The target is a C40 family peptidase from Kitasatospora, and the sequence used here may be only one domain of the protein.

Target sequence: ASRSDGRTGLKGGSGGGGSKAAGGAGATSGSYAAAAVAAAEAQEGKPYVRGGNGPDSFDCSGLMVWAYAKAGISLPRTSEEQASAGTDIGTDISNARPGDLIIYFNDAHHVGMYVGGGQIIHAPRPGKSVQYLDATLMPISAIIRI

The binder is a helical minibinder of 89 residues.

Starting binder sequence: MTDAELFRAYFTDREWDVLRRSILEYGEEEGYSPERSRAIVLELGRRVAENARASGRDAEPLEGTREERNLLAFMEDPENLRDLFRELQ

Predicted structure:
């Protein structure tokens, strides 16, 4: 099947519009990731609310659903389900790429989106807001590439 | 590099003190052994420092940055500490 390659903004400079769309899922996995990252980062400062899935408030997995929906990809609603929603990259943060879901704790009860530079963006808990955090402060149980 | 050298390169004295005291005080209050609490201090310290190094972040933390504020807020929240102690047990 053919599809438009939405991969833009990875590096400014040359490269204009002539996209080389590849049909394989692996070949296009990064293009929507940049859109998801941008969508998640735009939510910084919005409050955590249990069950929140945007636009005004989020819980941890609801932020992931919201962000990837803006990139045209439907994720399962809970962090536990998100822990198996893509390719398991393992737990080594040095292999993470922007857009990867970082699943935390053995029971997968928390999730954030990797944004590069060793950081995630996430909605942490009631009383807090969507914010950046060092990706390794909580124990990683899986890194999932959508 | 020793743990001590690593931690000095990537934490301010204040950040390190908050991390260490928060974990040790929580562990004592909740009945964990001092040895377990110290192991958690070292493990988290190493994770954050190694992540900073691998990410190319300079070993010159900026006081007042959003990253520092978020780290300190994380360590001062007992719900975060409860989850960490449960997971590493």
């Amino acid at each position: 099947a053919s599809r438009s390659d939405g991969r833009t903004g990875l590096k400014g400079g040359s490269g204009g519009g002539g996209s080389k769309a590849a049909g394989g899922a692996g070949a296009t996995s990064g293009s929507y990731a940049a859109a998801a990252v941008a969508a998640a980062e735009a939510q910084e400062g919005k409050p955590y609310v249990r069950g929140g899935n945007g636009p005004d408030s989020f819980d941890c997995s609801g932020l992931m659903v919201w962000a990837y929906a803006k990139a045209g990809i439907s994720l399962p609603r809970t962090s536990e389900e998100q822990a198996s929603a893509g390719t398991d990259i393992g737990t080594d943060i040095s292999n993470a790429r922007p857009g990867d879901l970082i699943i935390y704790f053995n029971d997968a009860h928390h999730v954030g989106m990797y944004v590069g530079g060793g950081q995630i963006i996430h909605a942490p808990r009631p009383g807090k807001s969507v914010q950046y955090l060092d990706a390794t402060l909580m124990p990683i149980s899986a890194i999932i590439r959508i | 590099m020793t743990d001590a050298e690593l931690f000095r390169a990537y934490f301010t004295d204040r950040e390190w003190d908050v991390l260490r005291r928060s974990i040790l005080e929580y562990g004592e209050e909740e009945g964990y052994s001092p040895e377990r609490s110290r192991a958690i201090v070292l493990e988290l310290g190493r994770r954050v420092a190694e992540n900073a190094r691998a990410s190319g972040r300079d070993a010159e933390p900026l006081e007042g940055t959003r990253e520092e504020r978020n780290l300190l807020a994380f360590m001062e929240d007992p719900e975060n500490l409860r989850d960490l102690f449960r997971e590493l047990q």

The site on the target consists largely of loops and strands. The stretch from Tyr132 to Pro139 offers exposed backbone, hydrophobic side chains and the acidic Asp134, while Glu44, Phe105, Asn106, Gly117, Gly118 and Arg125 complete the surface. The binder approaches with helices 3, 4 and 5.

All structures and binding outcomes here are computer predictions, with nothing measured in the laboratory. Each trial mutates the baseline, meaning the best binder so far, and is compared with it.

Problem: In trial 1, what happens with R66N and L71K in helix 4, together with E79D and E87R in helix 5?

Solution: Predicted affinity decreases sharply. The binder shifts its pose, Asn66 lacks arginine's salt bridge to target Glu44, and Lys71 only grazes target Leu137, where leucine packs. Asp79 keeps the salt bridge to target Arg125, and Arg87 trades a hydrogen bond to target Asn106 for a salt bridge to Asp107. No single mutation can be blamed, and the starting design remains the baseline.

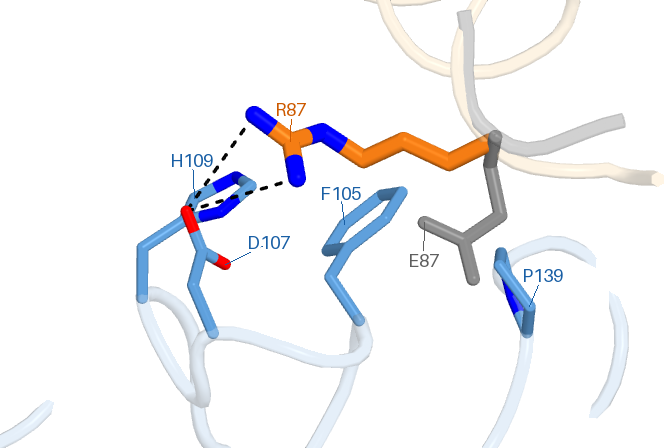
E87R near target Phe105 and Asp107, with the old binder laid onto the new pose, the old side chain gray, the new one orange and target residues blue. Throughout, dashed lines are the polar contacts of just the one model drawn; the text goes by what most predictions agree on, which may be fewer bonds.

Problem: How does E87R fare on its own in trial 2?

Solution: It causes a large decrease in predicted affinity and is dropped. Binder Glu87 rests against target Phe105 and hydrogen-bonds to Asn106, whereas the arginine variant has no reliable placement. The longer, oppositely charged side chain probably cannot reproduce that fit.

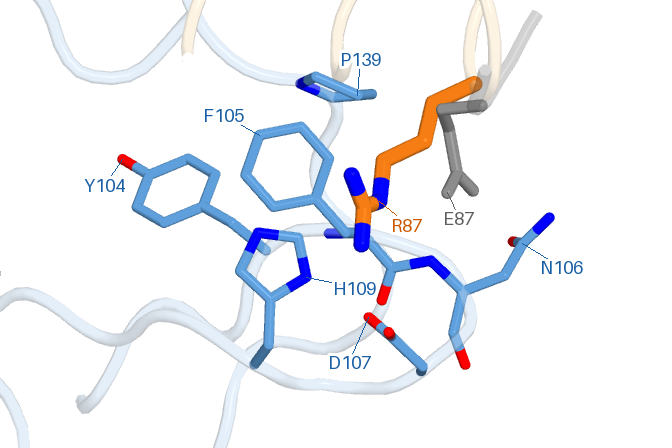
E87R overlaid on the earlier pose, near target Phe105, Asn106 and Asp107.

Problem: Trial 3 combines R47W and N51D in helix 3 with R66K and E87K. What follows?

Solution: Predicted affinity decreases steeply, so the baseline stands. In it, binder Arg47 lies against target Pro139, and binder Asn51 hydrogen-bonds to target Asp134 and the Gly118 backbone. An aspartate could repel Asp134, but the variant's pose is too uncertain to check, and the partners of target Glu44 and Asn106 change too.

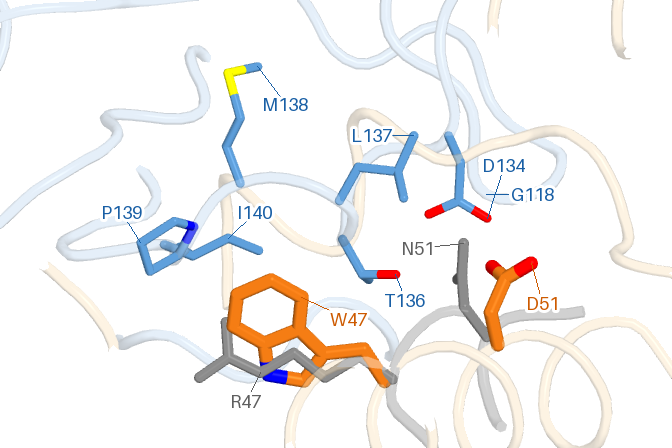
N51D and R47W overlaid on the earlier pose, near target Asp134, Thr136 and Pro139.

Problem: What do R47V, N51R and S55T in helix 3, plus E87H, do in trial 4?

Solution: The result is a large decrease in predicted affinity, and the set is discarded. No dependable pose emerges. Binder Arg47, Asn51 and Ser55 normally bond along target Thr136, Asp134 and Gly118, so this network may be disturbed, though losing binder Glu87 could also account for the result.

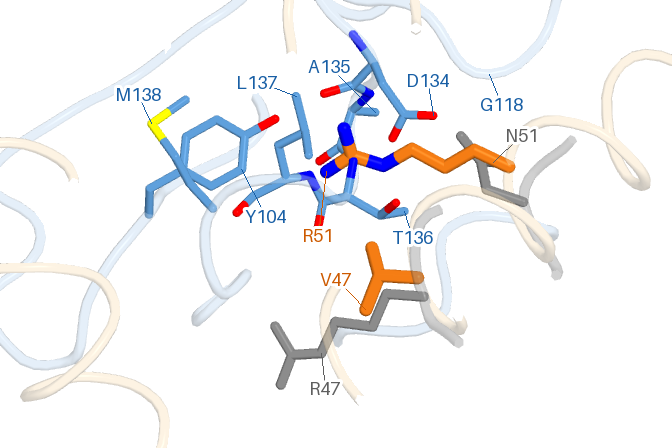
N51R and R47V overlaid on the earlier pose, near target Gly118, Asp134 and Thr136.

Problem: Trial 5 puts an aromatic ring into helix 5 with N80Y. How does the design respond?

Solution: Predicted affinity increases greatly, making this the new baseline. Binder Asn80 hydrogen-bonds to target Arg125, while tyrosine instead packs against target Leu137 and Met138 and bonds to the Leu137 backbone. A ring tipped with a hydroxyl seems well suited to hydrophobic surface beside exposed backbone. Binder Asn70 and Phe74 also gain contact with target Gln131 and His122, respectively, although binder Glu87 now lies near the like-charged target Asp107.

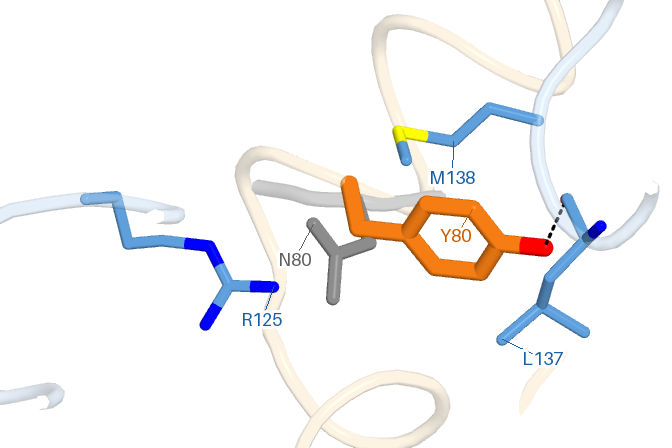
N80Y with target Arg125, Leu137 and Met138.

Problem: What does the longer side chain of V48M, in helix 3, do in trial 6?

Solution: Predicted affinity is about unchanged, and Val48 stays. Methionine keeps valine's contacts with target Asp134 and Leu137 and adds Thr136. Packing grows elsewhere too, but binder Arg47 loses its backbone hydrogen bond to target Thr136, and binder Arg57 its links to target Gly117 and Asp134. The gains and losses may cancel.

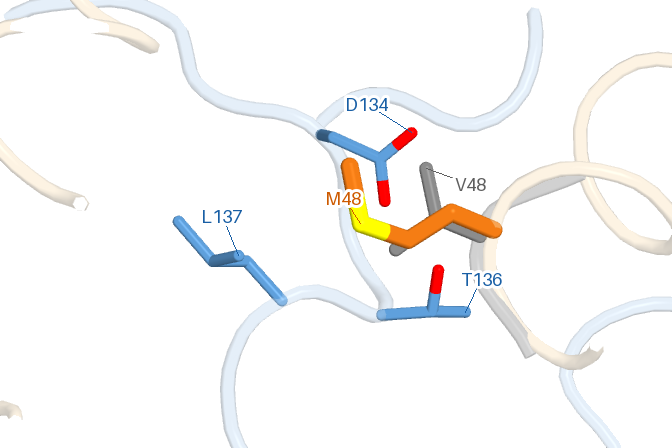
V48M near target Asp134, Thr136 and Leu137, with the old binder laid onto the new pose.

Problem: In trial 7, E79F replaces an acid in helix 5 with a ring. What is the effect?

Solution: There is a large decrease in predicted affinity, so Glu79 is retained. In this baseline the glutamate only brushes target Arg125, while phenylalanine packs against it. That added contact does not explain the loss.

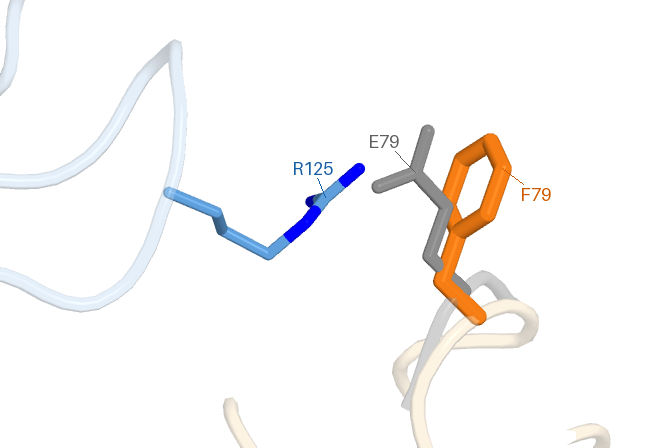
E79F beside target Arg125.

Problem: Trial 8 tests L71F in helix 4. How does a ring fare here?

Solution: Predicted affinity increases, and Phe71 joins the baseline. Leucine and phenylalanine both press against target Leu137, so the partner is the same. The broader ring plausibly covers this hydrophobic side chain more fully.

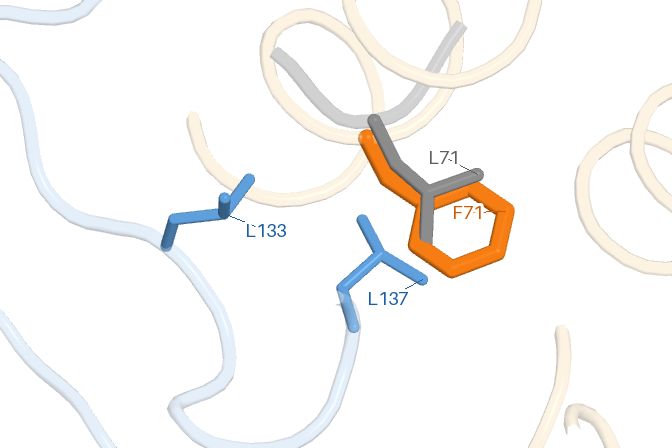
L71F with target Leu133 and Leu137.

Problem: What comes of shortening an acid in helix 4 with E67D in trial 9?

Solution: Predicted affinity holds about level, and Glu67 is kept. Glutamate makes only glancing contact with the target's N-terminus and Gln119, and aspartate with Gln119 and Tyr132. Binder Arg47 and Arg66 gain some packing, but position 67 itself appears peripheral.

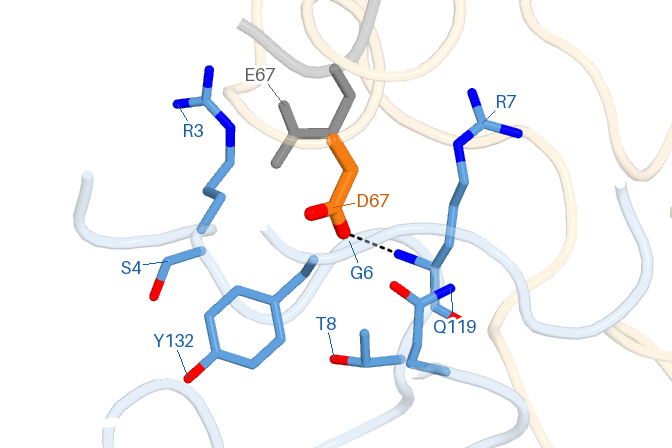
E67D near target Gln119, Tyr132 and the N-terminal segment.

Problem: Trial 10 adds a charge to helix 3 with S55D. What happens?

Solution: Predicted affinity decreases sharply, and the mutation is set aside. Aspartate still lies against target Gly117 but lacks serine's hydrogen bond to the Gly118 backbone. Binder Asn51 also loses its bonds to target Gly118 and Asp134, and binder Arg47 its bond to target Thr136. A negative charge against this glycine loop may unsettle the whole neighboring network.

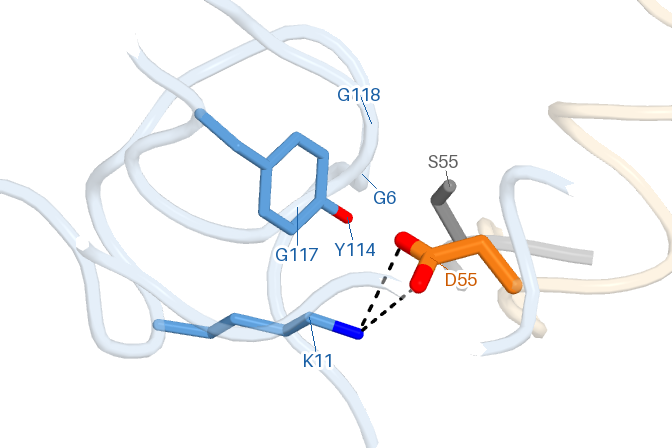
S55D with target Gly117 and Gly118.

Problem: How does N70K, in helix 4, fare in trial 11?

Solution: A large decrease in predicted affinity leaves the baseline as it is. Binder Asn70 packs against target Gln131 and hydrogen-bonds to the Tyr132 backbone, whereas lysine merely skims target Ser79 and His109. The pose shifts, and binder Phe74, Met75 and Glu87 each lose contact with a partner. The short amide probably helps hold the helix in register with the target strand.

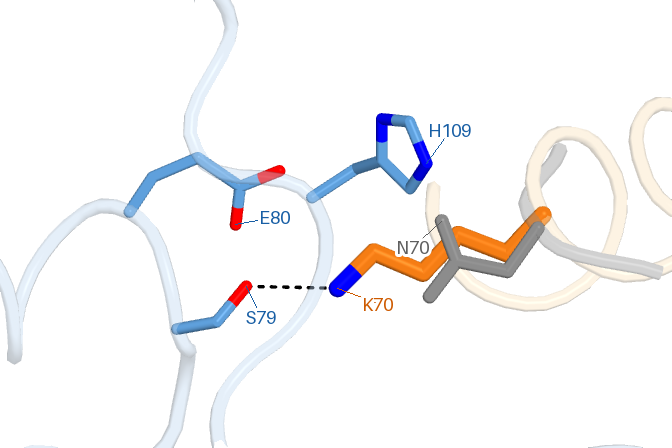
N70K near target Ser79, Glu80 and His109, with the old binder laid onto the new pose.

Problem: Trial 12 combines A52R and S55T in helix 3, P61S in a loop, and the reversion Y80N. What is the net effect?

Solution: Predicted affinity increases, and all four mutations enter the baseline. Binder Arg52 lightly touches target Asp134, where alanine has no steady contact. Thr55 stays against target Gly117 without serine's hydrogen bond, and position 61 remains out of steady contact. Asn80 returns to target Arg125, giving up tyrosine's hold on Leu137 and Met138, and some helix 4 packing is lost.

Meanwhile, binder Arg47 gains hydrogen bonds to the backbone of target Thr136 and Leu137, which may outweigh those losses. No mutation is isolated, so this does not show that asparagine is better than tyrosine at position 80.

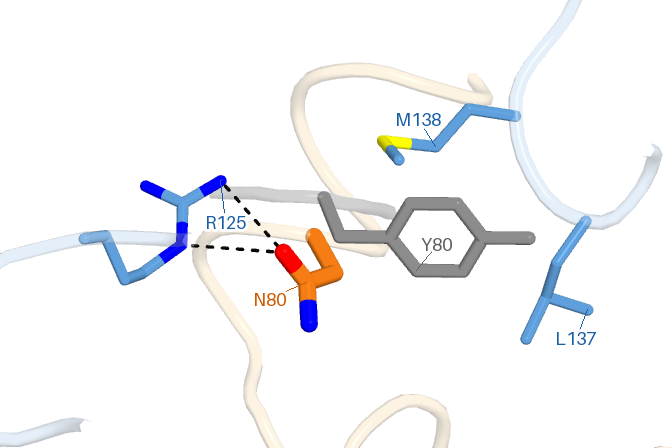
Y80N with target Arg125, Leu137 and Met138.

Problem: What do R47T, V48F and R52N in helix 3, with N80Q, do in trial 13?

Solution: Predicted affinity decreases heavily, and none is kept. Binder Thr47 only grazes target Thr136, forfeiting arginine's bonds to the target backbone, and Gln80 lacks asparagine's bond to target Arg125. Phe48 adds packing on target Asp134, while Asn52 remains marginal. Binder Arg57 and Arg66 also let go of target Gly118 and Glu44, respectively. The lost polar contacts are a likely cause, shared among mutations that cannot be separated.

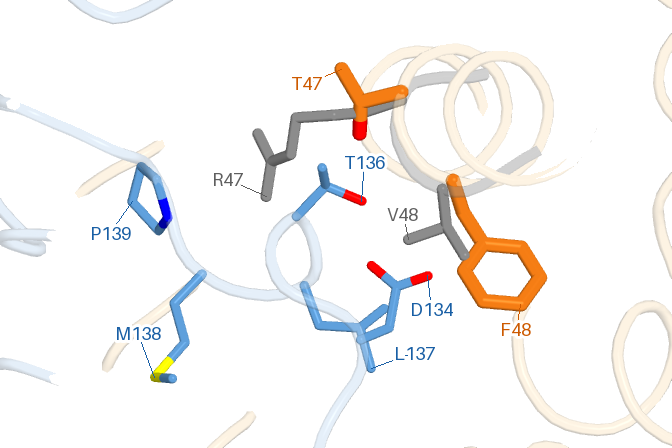
R47T and V48F along the target stretch from Asp134 to Pro139.

Problem: Trial 14 joins L44A and N51R in helix 3 with L84F and E87N in helix 5. How does it turn out?

Solution: The baseline stays, because predicted affinity decreases greatly. The variant cannot be placed with confidence. It replaces binder Leu44, which covers target Leu137, and Asn51 and Glu87, which hydrogen-bond to target Asp134 and Asn106, respectively. Any of these could matter, as could extra bulk at the lightly engaged position 84.

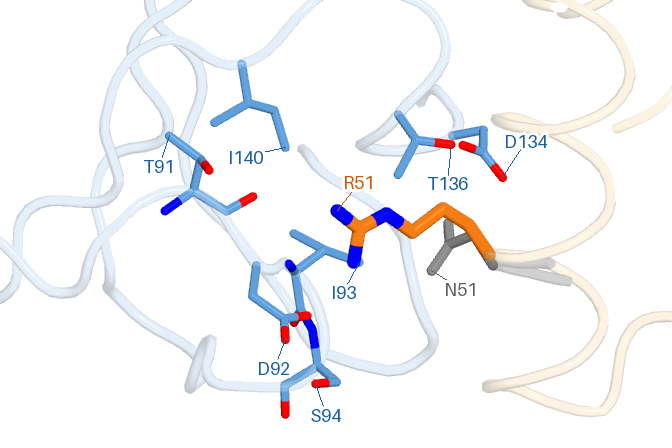
N51R overlaid on the earlier pose, near target Ile93, Asp134 and Thr136.

Problem: In trial 15, D83Q removes a charge from helix 5. What does that change?

Solution: Predicted affinity is much the same, and Asp83 remains. Glutamine preserves the packing on target Phe105 but loses aspartate's hydrogen bond to His109 and salt bridge to Arg125. A new salt bridge between binder Asp77 and target Lys128 may compensate, or the lost links may contribute little.

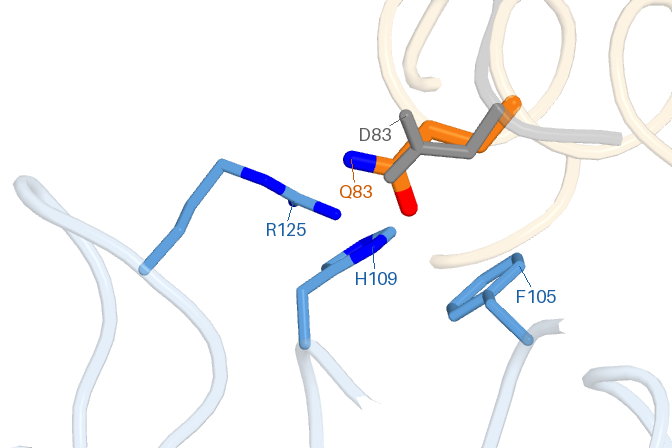
D83Q with target Phe105, His109 and Arg125.

Problem: What happens at position 79 with E79M in trial 16?

Solution: Predicted affinity barely moves, so the baseline keeps Glu79. Both side chains pack against target Arg125, suggesting that the charge is dispensable here. The earlier loss with phenylalanine, on a different baseline, may therefore reflect its rigid bulk.

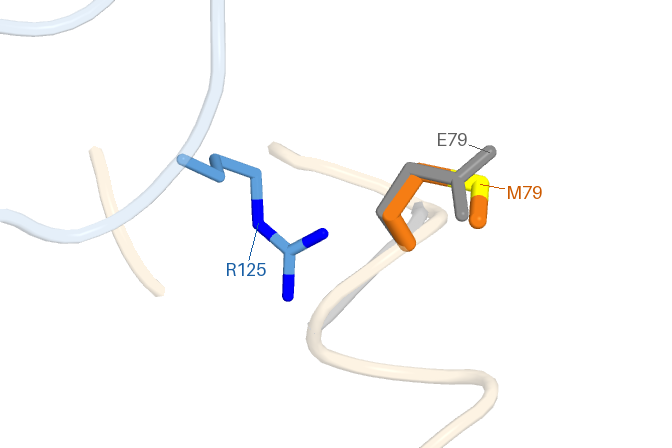
E79M beside target Arg125.

Problem: Trial 17 brings together L44G and R47K in helix 3, F74L in helix 4 and E87P in helix 5. What is the result?

Solution: Predicted affinity decreases markedly, and the set is dropped. Binder Gly44 loses target Leu137, Lys47 has only a backbone hydrogen bond to target Thr136, and Pro87 abandons target Phe105, Asn106 and Pro139. Leu74 still meets target Leu133, Leu137 and Met138. Glycine and proline can also destabilize helices, and new salt bridges from binder Arg52 and Glu79 do not make up for the combined loss.

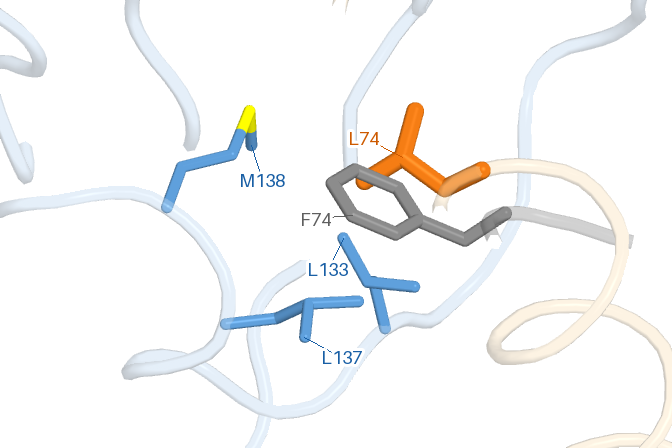
F74L with target Leu133, Leu137 and Met138.

The best design overall comes from trial 12 and carries A52R, S55T, P61S and L71F, with position 80 back at asparagine. Its predicted affinity is far higher than that of the start, and its interface is modelled with confidence.

Final binder sequence: MTDAELFRAYFTDREWDVLRRSILEYGEEEGYSPERSRAIVLELGRRVAENRRATGRDAESLEGTREERNFLAFMEDPENLRDLFRELQ

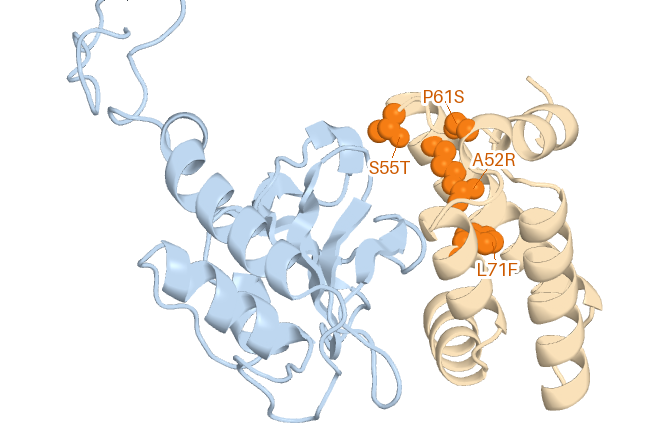
The final complex, with the target pale blue, the binder pale orange and side chains that differ from the start as orange spheres.

The predictions favor a hydrophobic cluster around target Leu137, formed by binder Leu44, Val48, Phe71 and Phe74, with phenylalanine preferred over leucine at 71. Binder position 80 can add to it with tyrosine, a large gain when tested alone, or bond to target Arg125 with asparagine, as in the final design.

Around this cluster, they favor polar side chains that reach the target's backbone: binder Arg47 to Thr136 and Leu137, Asn51 and Arg57 to the glycine loop as well as the Asp134 side chain, and Asn70 to Tyr132. Binder Glu87 suits target Phe105 and Asn106, and binder Arg66 pairs with target Glu44. Support for positions 44, 47, 51, 57, 66 and 74 comes only from contacts or combined mutations.

Binder position 55 appears to need a small, neutral side chain, while Met48, Asp67, Met79 and Gln83 are each tolerated without a gain. The clearest choices to avoid in the binder are aspartate at 55, lysine at 70, phenylalanine at 79 and arginine at 87, each of which alone sharply decreases predicted affinity.